The site on this Pasteurellaceae nucleotide-binding protein poses a mixed chemical problem. A partly nonpolar helical face sits beside strands and loops carrying both acidic and basic groups, so a binder has to cover greasy surface while accommodating the charges around it. The binder here is a 74-residue helical minibinder. All structures and binding effects are computed, and none comes from an experiment.

Target sequence: MAEKLREFLRGNTEKELKIIVESFGFKYGIPLDADYVFDVRFLPNPHWDPELRPMTGLDEPVARFLSRHDDVNNFIYLTRNYIETWLPMLEQNNRSYLTIAIGCTGGKHRSVYIAQQLGEYFQAKGKNVKFSINP

Starting binder: GVLADIVREALRKYDTPDVRALIALVEAIDSGRRSKRQLRRQLRRVMRMALRADTEAGRHVIPIAKFFKYEVLA

Modelled complex:
Amino acid sequence: MAEKLREFLRGNTEKELKIIVESFGFKYGIPLDADYVFDVRFLPNPHWDPELRPMTGLDEPVARFLSRHDDVNNFIYLTRNYIETWLPMLEQNNRSYLTIAIGCTGGKHRSVYIAQQLGEYFQAKGKNVKFSINP
Amino acid sequence: GVLADIVREALRKYDTPDVRALIALVEAIDSGRRSKRQLRRQLRRVMRMALRADTEAGRHVIPIAKFFKYEVLA
């Protein structure tokens, strides 16, 4: 850990931007370090299905519920395109982290699913992604 | 401890409340005496302080606090 910290502080010229994809619940507070915050509380809510309520956005039944909605799919598509447009400039901005935070009320279903999908998209594009998803 | 000494040296030209709070956080991490939940709460307070101050020192505090958030306390 000490050597990793020293390397971080040295400002490595070959350092690759780390994209943090974070899920949160508004009831627990917005992450103060987020560069982008997306409120997804307006999207379809699995909470009203008693079988889905105890699950998270990492569970296949919740993912299946959410992925059926065009609005959810369109939100993910538009959001990743928005971020990707500016990503080259953000990568040249001598920053170590880019934090993309997705929030819903409880931080368990919608925020988790959407954060996971965004992170997987950027991973597939060859970006350095770290998931901060704690349902 | 070791991590706190590294941060203290890196930020030695700054003597501001947010830098002192960051060093205290890293000392708490080095000690191993606090739970991750307690440390995450302390980190959140450090971050809030640096963002409110909006100073040159804070611009160095924030990236270091994010390092500990994602590489140590995740």

Each round changes the parent sequence, meaning the best design so far, and is compared with it. Changes always refer to binder residues.

## Round 1: L51R+A74Q

Binder L51, in helix 3, rests against target L32, while A74 at the C-terminus only grazes target K130. Predicted affinity decreases. R51 still touches L32 and hydrogen-bonds to its backbone, and Q74 bonds to target K130 and the F131 backbone. These bonds may not repay the cost of putting a charge beside a leucine, though the two changes aren't separated.

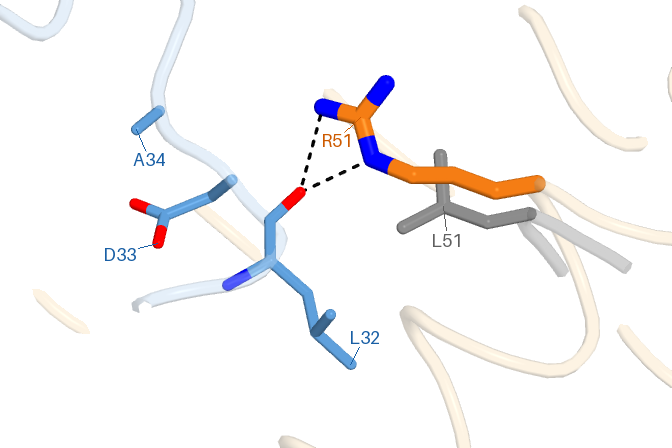
L51R near target L32, D33 and A34, with the old side chain gray, the new one orange and target residues blue. Each close-up shows one of several predicted models, with close polar atoms joined by dashes; only those that persist from model to model count as bonds in the text.

## Round 2: A10L+Y70S

A10 in binder helix 1 touches target L9. Y70 in helix 4 lies against target I20, Y97 and K130, and hydrogen-bonds to E22, D33, T99 and, through its backbone, K130. The result is a large decrease in predicted affinity, with no reliable binding mode. Serine's inability to fill the tyrosine's space is the likelier cause, but A10L could contribute.

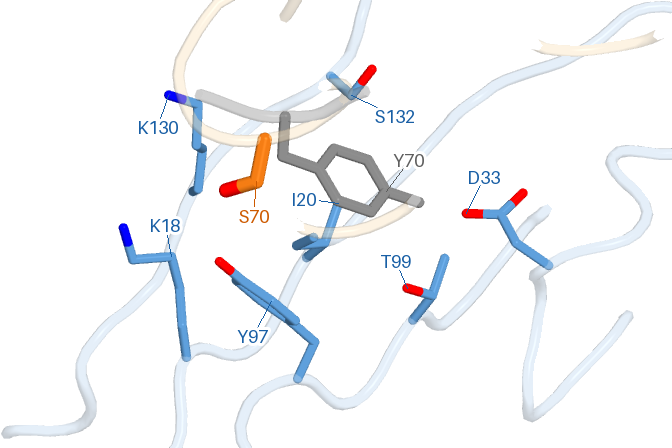
Y70S with target I20, D33, Y97, T99 and K130.

## Round 3: V7Y+Y70K

Binder V7 only brushes target L5, while Y70 bridges the target's strands and its D33 loop. Predicted affinity decreases sharply, and again the complex can't be modelled with confidence. Lysine has length but lacks the ring and hydroxyl, so this position probably needs more than reach. The effect of the bulky Y7 is unknown.

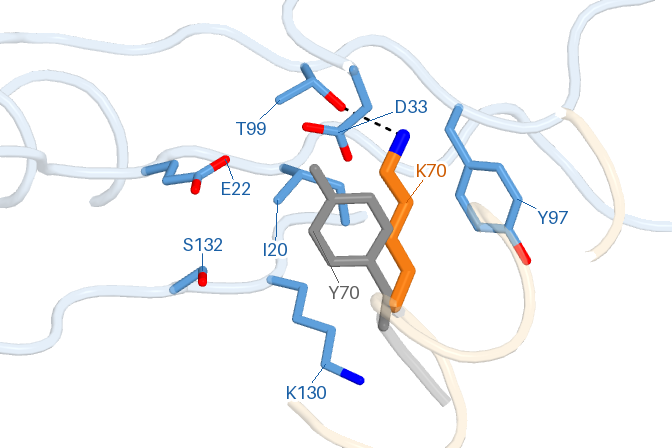
Y70K with target I20, E22, D33, Y97 and T99.

## Round 4: I6R+K69Y

I6 in binder helix 1 lies against target A2, L5 and R6, and K69 in helix 4 forms salt bridges with target E22 and D33. This pair decreases predicted affinity. The new arginine sits beside the target's own R6, and Y69 finds no steady partner. Binder R44 picks up the two acids, but Y70 loses its bond to target T99 and its packing against K130. Charge repulsion and the loss of the lysine are both plausible costs.

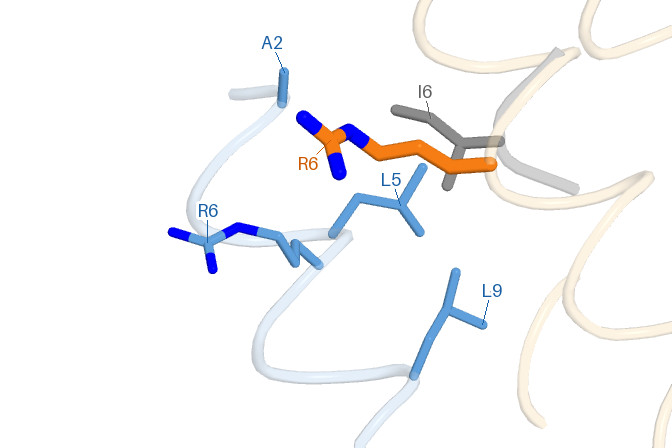
I6R with target A2, L5, R6 and L9.

## Round 5: V61A+K66R

Both positions are in binder helix 4. V61 has no steady target contact, while K66 touches target D33 and Y97, pairs with D35, and hydrogen-bonds to T99 and the D33 backbone. Predicted affinity increases, and both changes enter the parent sequence.

R66 keeps those interactions and adds a salt bridge to D33, while A61 stays out of contact. The broad guanidinium group probably suits the paired aspartates well enough to offset nearby target R95 and the loss of Y70's bond to E22. An indirect contribution from V61A remains possible.

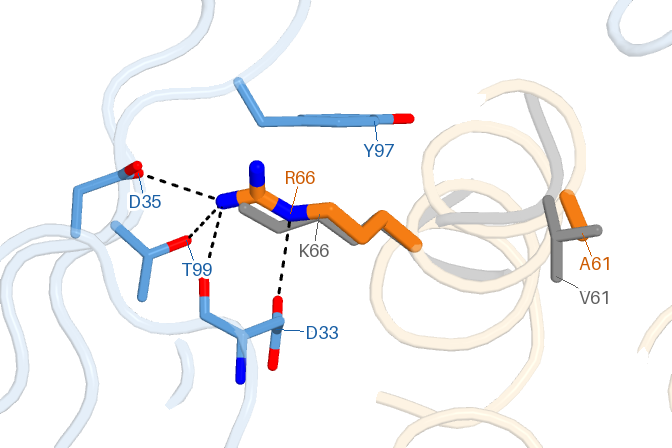
K66R and V61A, with target D33, D35, Y97 and T99.

## Round 6: I6R+A10K

Binder I6 and A10 together cover A2, L5, R6 and L9 on the target helix. With both made basic, predicted affinity decreases. K10 adds a hydrogen bond to the target L9 backbone, but the arginine loses A2 and again approaches target R6. A largely nonpolar patch with its own positive charge seems a poor home for more cations.

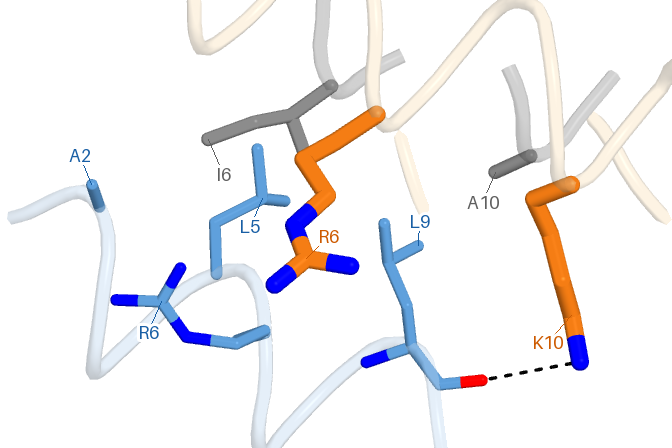
I6R and A10K with target A2, L5, R6 and L9.

## Round 7: P63R+A74Q

P63 in binder helix 4 contacts target F8, and A74 is at the fringe of target K130. Here predicted affinity increases, so both changes are kept. R63 stays against F8 and hydrogen-bonds to its backbone. Q74 lies along target K130 and S132 and bonds to the F131 backbone.

Longer polar side chains appear to reach backbone groups at the rim, and removing proline may also help the helix. A74Q was present in round 1 too, which suggests L51R was the liability there, although neither round isolates it.

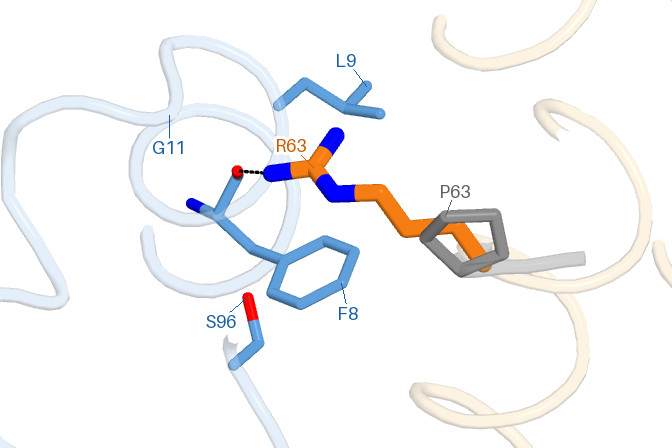
P63R with target F8, L9, G11 and S96.

## Round 8: F67I+E71H

In binder helix 4, F67 nestles among target M1, K4, L5 and F8. E71 forms salt bridges with target K4 and K18 and hydrogen-bonds to Y97. Predicted affinity decreases by a wide margin. I67 reaches only F8, and H71 keeps the Y97 bond and touches M1 but loses the salt bridges. Binder R63 also loses its bond to the F8 backbone. Reduced nonpolar coverage and lost charge pairing probably both matter.

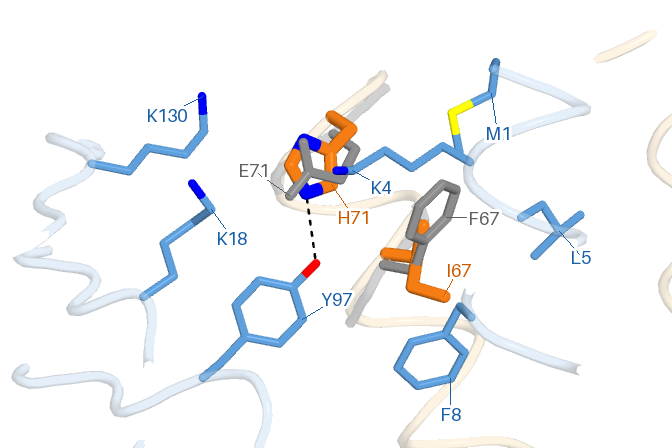
F67I and E71H with target M1, K4, L5, F8, K18 and Y97.

## Round 9: F67D+Q74E

Binder F67 covers the target's helical patch, and Q74 holds the strand edge around target F131. A steep decrease in predicted affinity follows, leaving no dependable bound structure. Burying aspartate among methionine, leucine and phenylalanine would be expensive, which makes F67D the main suspect. Q74E can't be judged separately.

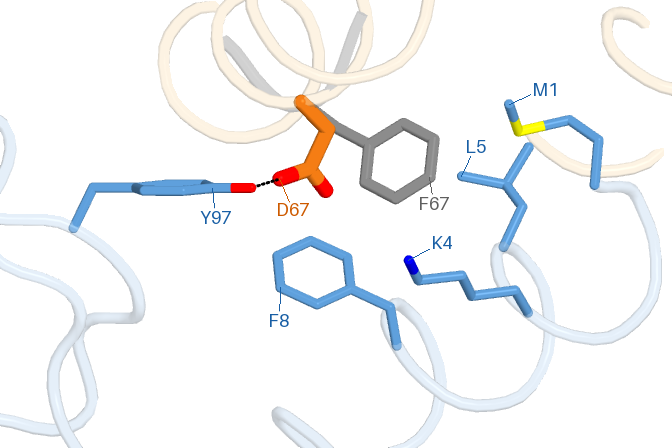
F67D with target M1, K4, L5, F8 and Y97.

## Round 10: R63Q+E71A

Binder R63 contacts the side chain and backbone of target F8, while E71 engages target K4, K18 and Y97. Predicted affinity decreases greatly. Q63 hardly reaches F8, and A71 touches only M1. Binder R66 also loses its bond to the D33 backbone. As in round 8, the acid between the target lysines is gone, a likely cost compounded by the change at 63.

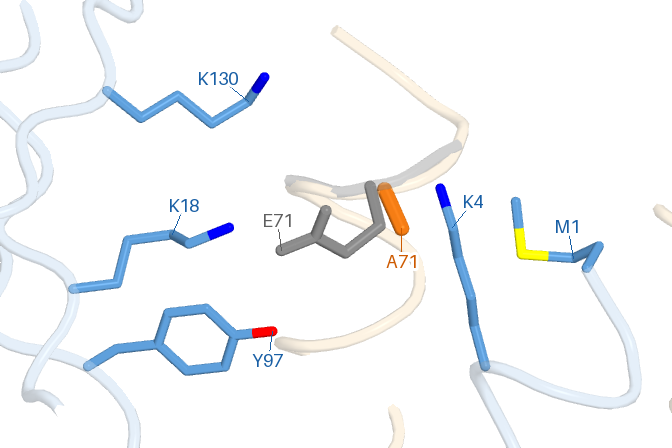
E71A with target M1, K4, K18, Y97 and K130.

## Round 11: R63V+F67V

Binder R63 and F67 both touch target F8, with F67 extending to M1, K4 and L5. The double valine brings a large decrease in predicted affinity. Each valine contacts only F8, the backbone bond from 63 disappears, and binder L3 loses target L5. Hydrophobicity alone seems insufficient at 67, where neither valine nor isoleucine spans the patch.

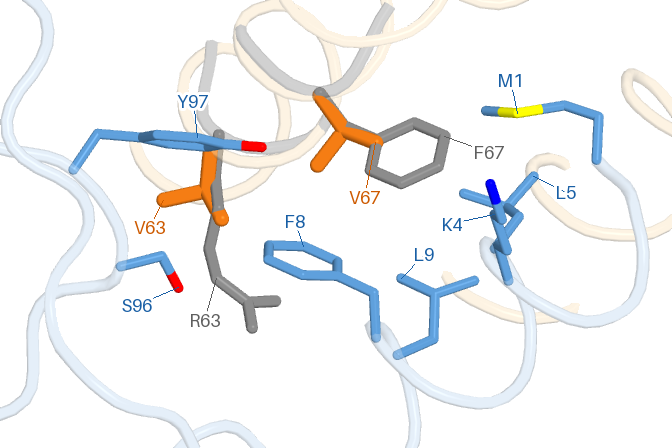
F67V and R63V with target M1, K4, L5, F8 and L9.

## Round 12: I6F+K69R

Binder I6 sits against target A2, L5 and R6, and K69 pairs with target E22 and D33. Predicted affinity decreases. F6 touches the same residues and R69 keeps both salt bridges, losing only some packing against D33. The contacts don't clearly explain this result.

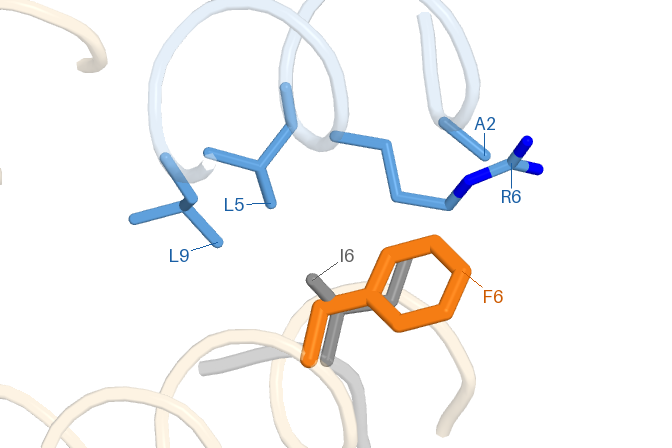
I6F with target A2, L5, R6 and L9.

## Round 13: K69W+Y70F

Binder K69 serves target E22 and D33, while Y70 combines ring packing with hydrogen bonds to target D33 and T99. This combination decreases predicted affinity substantially. W69 offers only a hydrogen bond to D33. F70 still contacts I20 and Y97 and keeps the backbone bond to K130, but lacks the hydroxyl's bonds. Binder R66 loses its D33 salt bridge too, and R44 lets go of target I30 and L32. The likely problem is an unravelled polar network around D33.

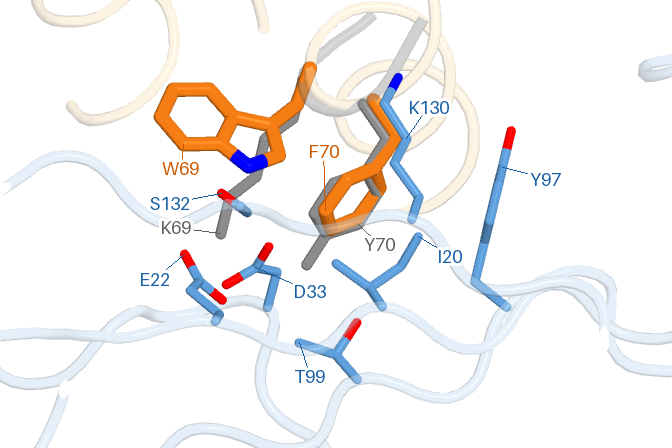
Y70F and K69W with target I20, E22, D33, Y97 and T99.

## Round 14: K69L+V72Y

Binder K69 pairs with target E22 and D33, and V72 touches target M1. Predicted affinity again shows a large decrease. L69 scarcely meets D33, and Y72 gains no partner beyond M1. Binder R44 turns to E22 at the expense of target I30 and L32. Losing the positive charge at 69 probably both removes attraction and disturbs neighbouring contacts.

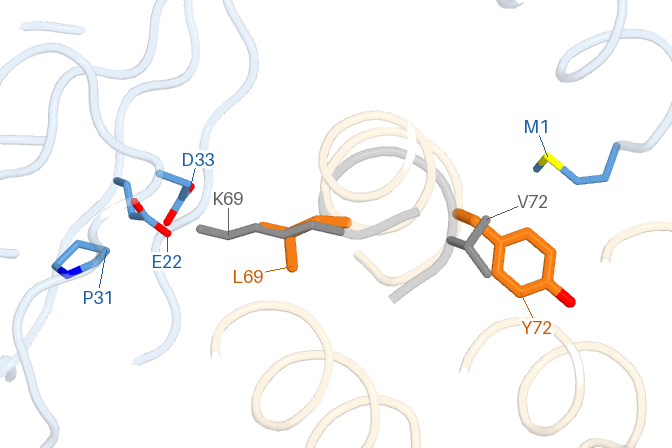
K69L and V72Y with target M1, E22, P31 and D33.

## Round 15: H60R+A65L

H60 and A65 are in binder helix 4, and neither has a steady target contact. Predicted affinity increases, and the pair joins the parent sequence. The new side chains also stay off the target, although binder R48 regains contact with target L32. Better helix stability or internal packing is possible, but the contacts don't establish a cause.

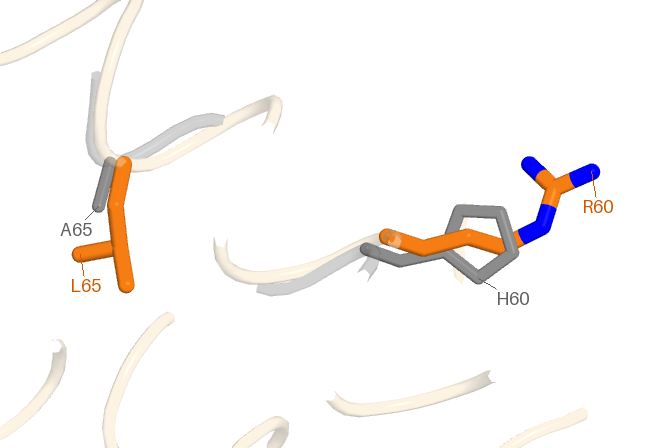
H60R and A65L, with no target residue close enough to be drawn.

## Round 16: R48K+E71F

R48 in binder helix 3 leans on target L32, and E71 binds target K4, K18 and Y97. The decrease in predicted affinity is large. K48 keeps the L32 contact. F71 lies against K18, Y97 and K130 but makes no salt bridges, and binder Y70 loses its packing against Y97. With histidine, alanine and phenylalanine all appearing in much weaker predicted binders, negative charge at 71 looks important.

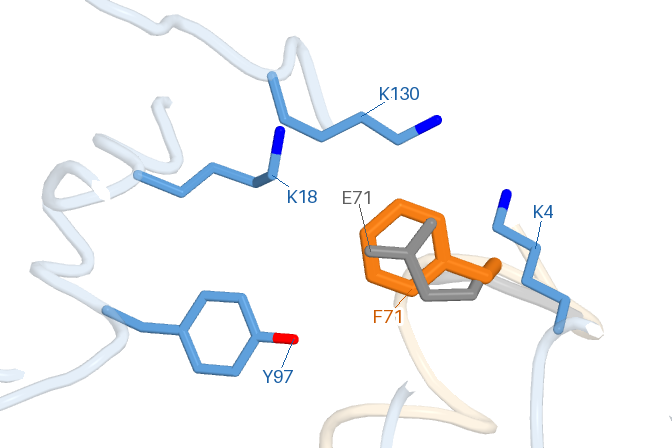
E71F with target K4, K18, Y97 and K130.

## Round 17: M47Q+R66H

M47 in binder helix 3 contacts target L32 and D33, while R66 links target D33, D35, Y97 and T99. Predicted affinity decreases steeply. Q47 trades its packing for a hydrogen bond to D33. H66 still meets D33 and Y97 but loses the salt bridges and the T99 bond, and binder R44 releases target I30 and L32. A shorter, mostly neutral histidine probably can't serve these acids as arginine does.

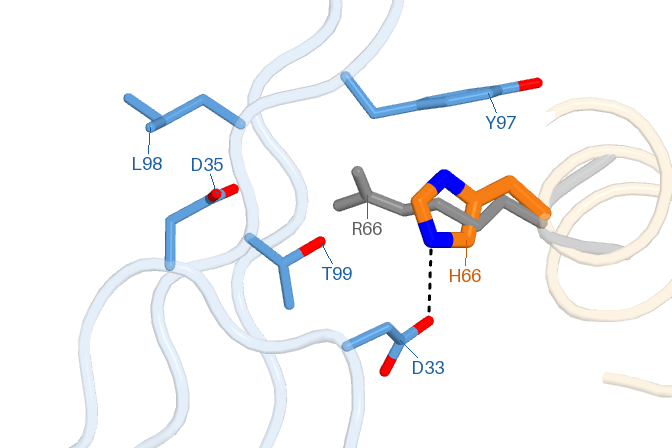
R66H with target D33, D35, Y97 and T99.

## What the target wants

The best design comes from round 15 and carries H60R+V61A+P63R+A65L+K66R+A74Q. Its predicted affinity is far higher than the starting binder's, and its interface is modelled with confidence.

Final binder: GVLADIVREALRKYDTPDVRALIALVEAIDSGRRSKRQLRRQLRRVMRMALRADTEAGRRAIRILRFFKYEVLQ

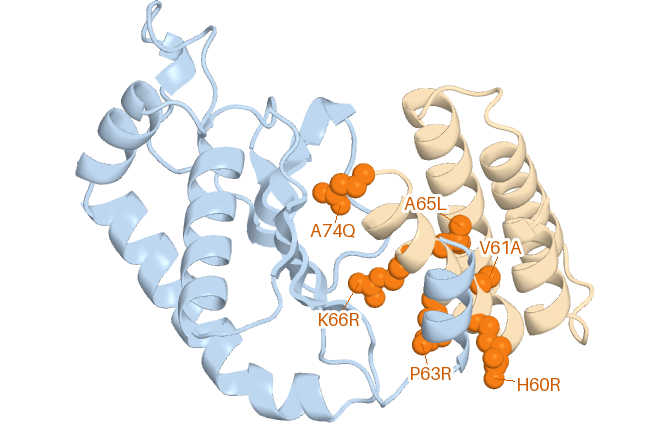
The final complex, with the target pale blue, the binder pale orange and side chains that differ from the start as orange spheres.

The predictions favor an interface built on binder helix 4, though paired changes make each position's role an inference. Position 67 wants a broad aromatic group over target M1, K4, L5 and F8. Position 70 wants tyrosine, with its ring against target I20 and Y97 and its hydroxyl serving D33 and T99. Around these, the models prefer complementary charges: arginine at 66 for target D33 and D35, lysine at 69 for E22 and D33, and glutamate at 71 for K4 and K18.

At the rim, the favored design uses long polar side chains, R63 and Q74, to reach target backbone. Nonpolar support comes from binder L3, I6, I64 and F68 on the target helix, and M47 and L51 on target L32.

The predictions argue against shrinking or charging the aromatic positions, neutralizing 66, 69 or 71, and placing cations beside target R6. An extra hydrogen bond does not guarantee higher predicted affinity, particularly when it brings a charge onto nonpolar surface or replaces a salt bridge.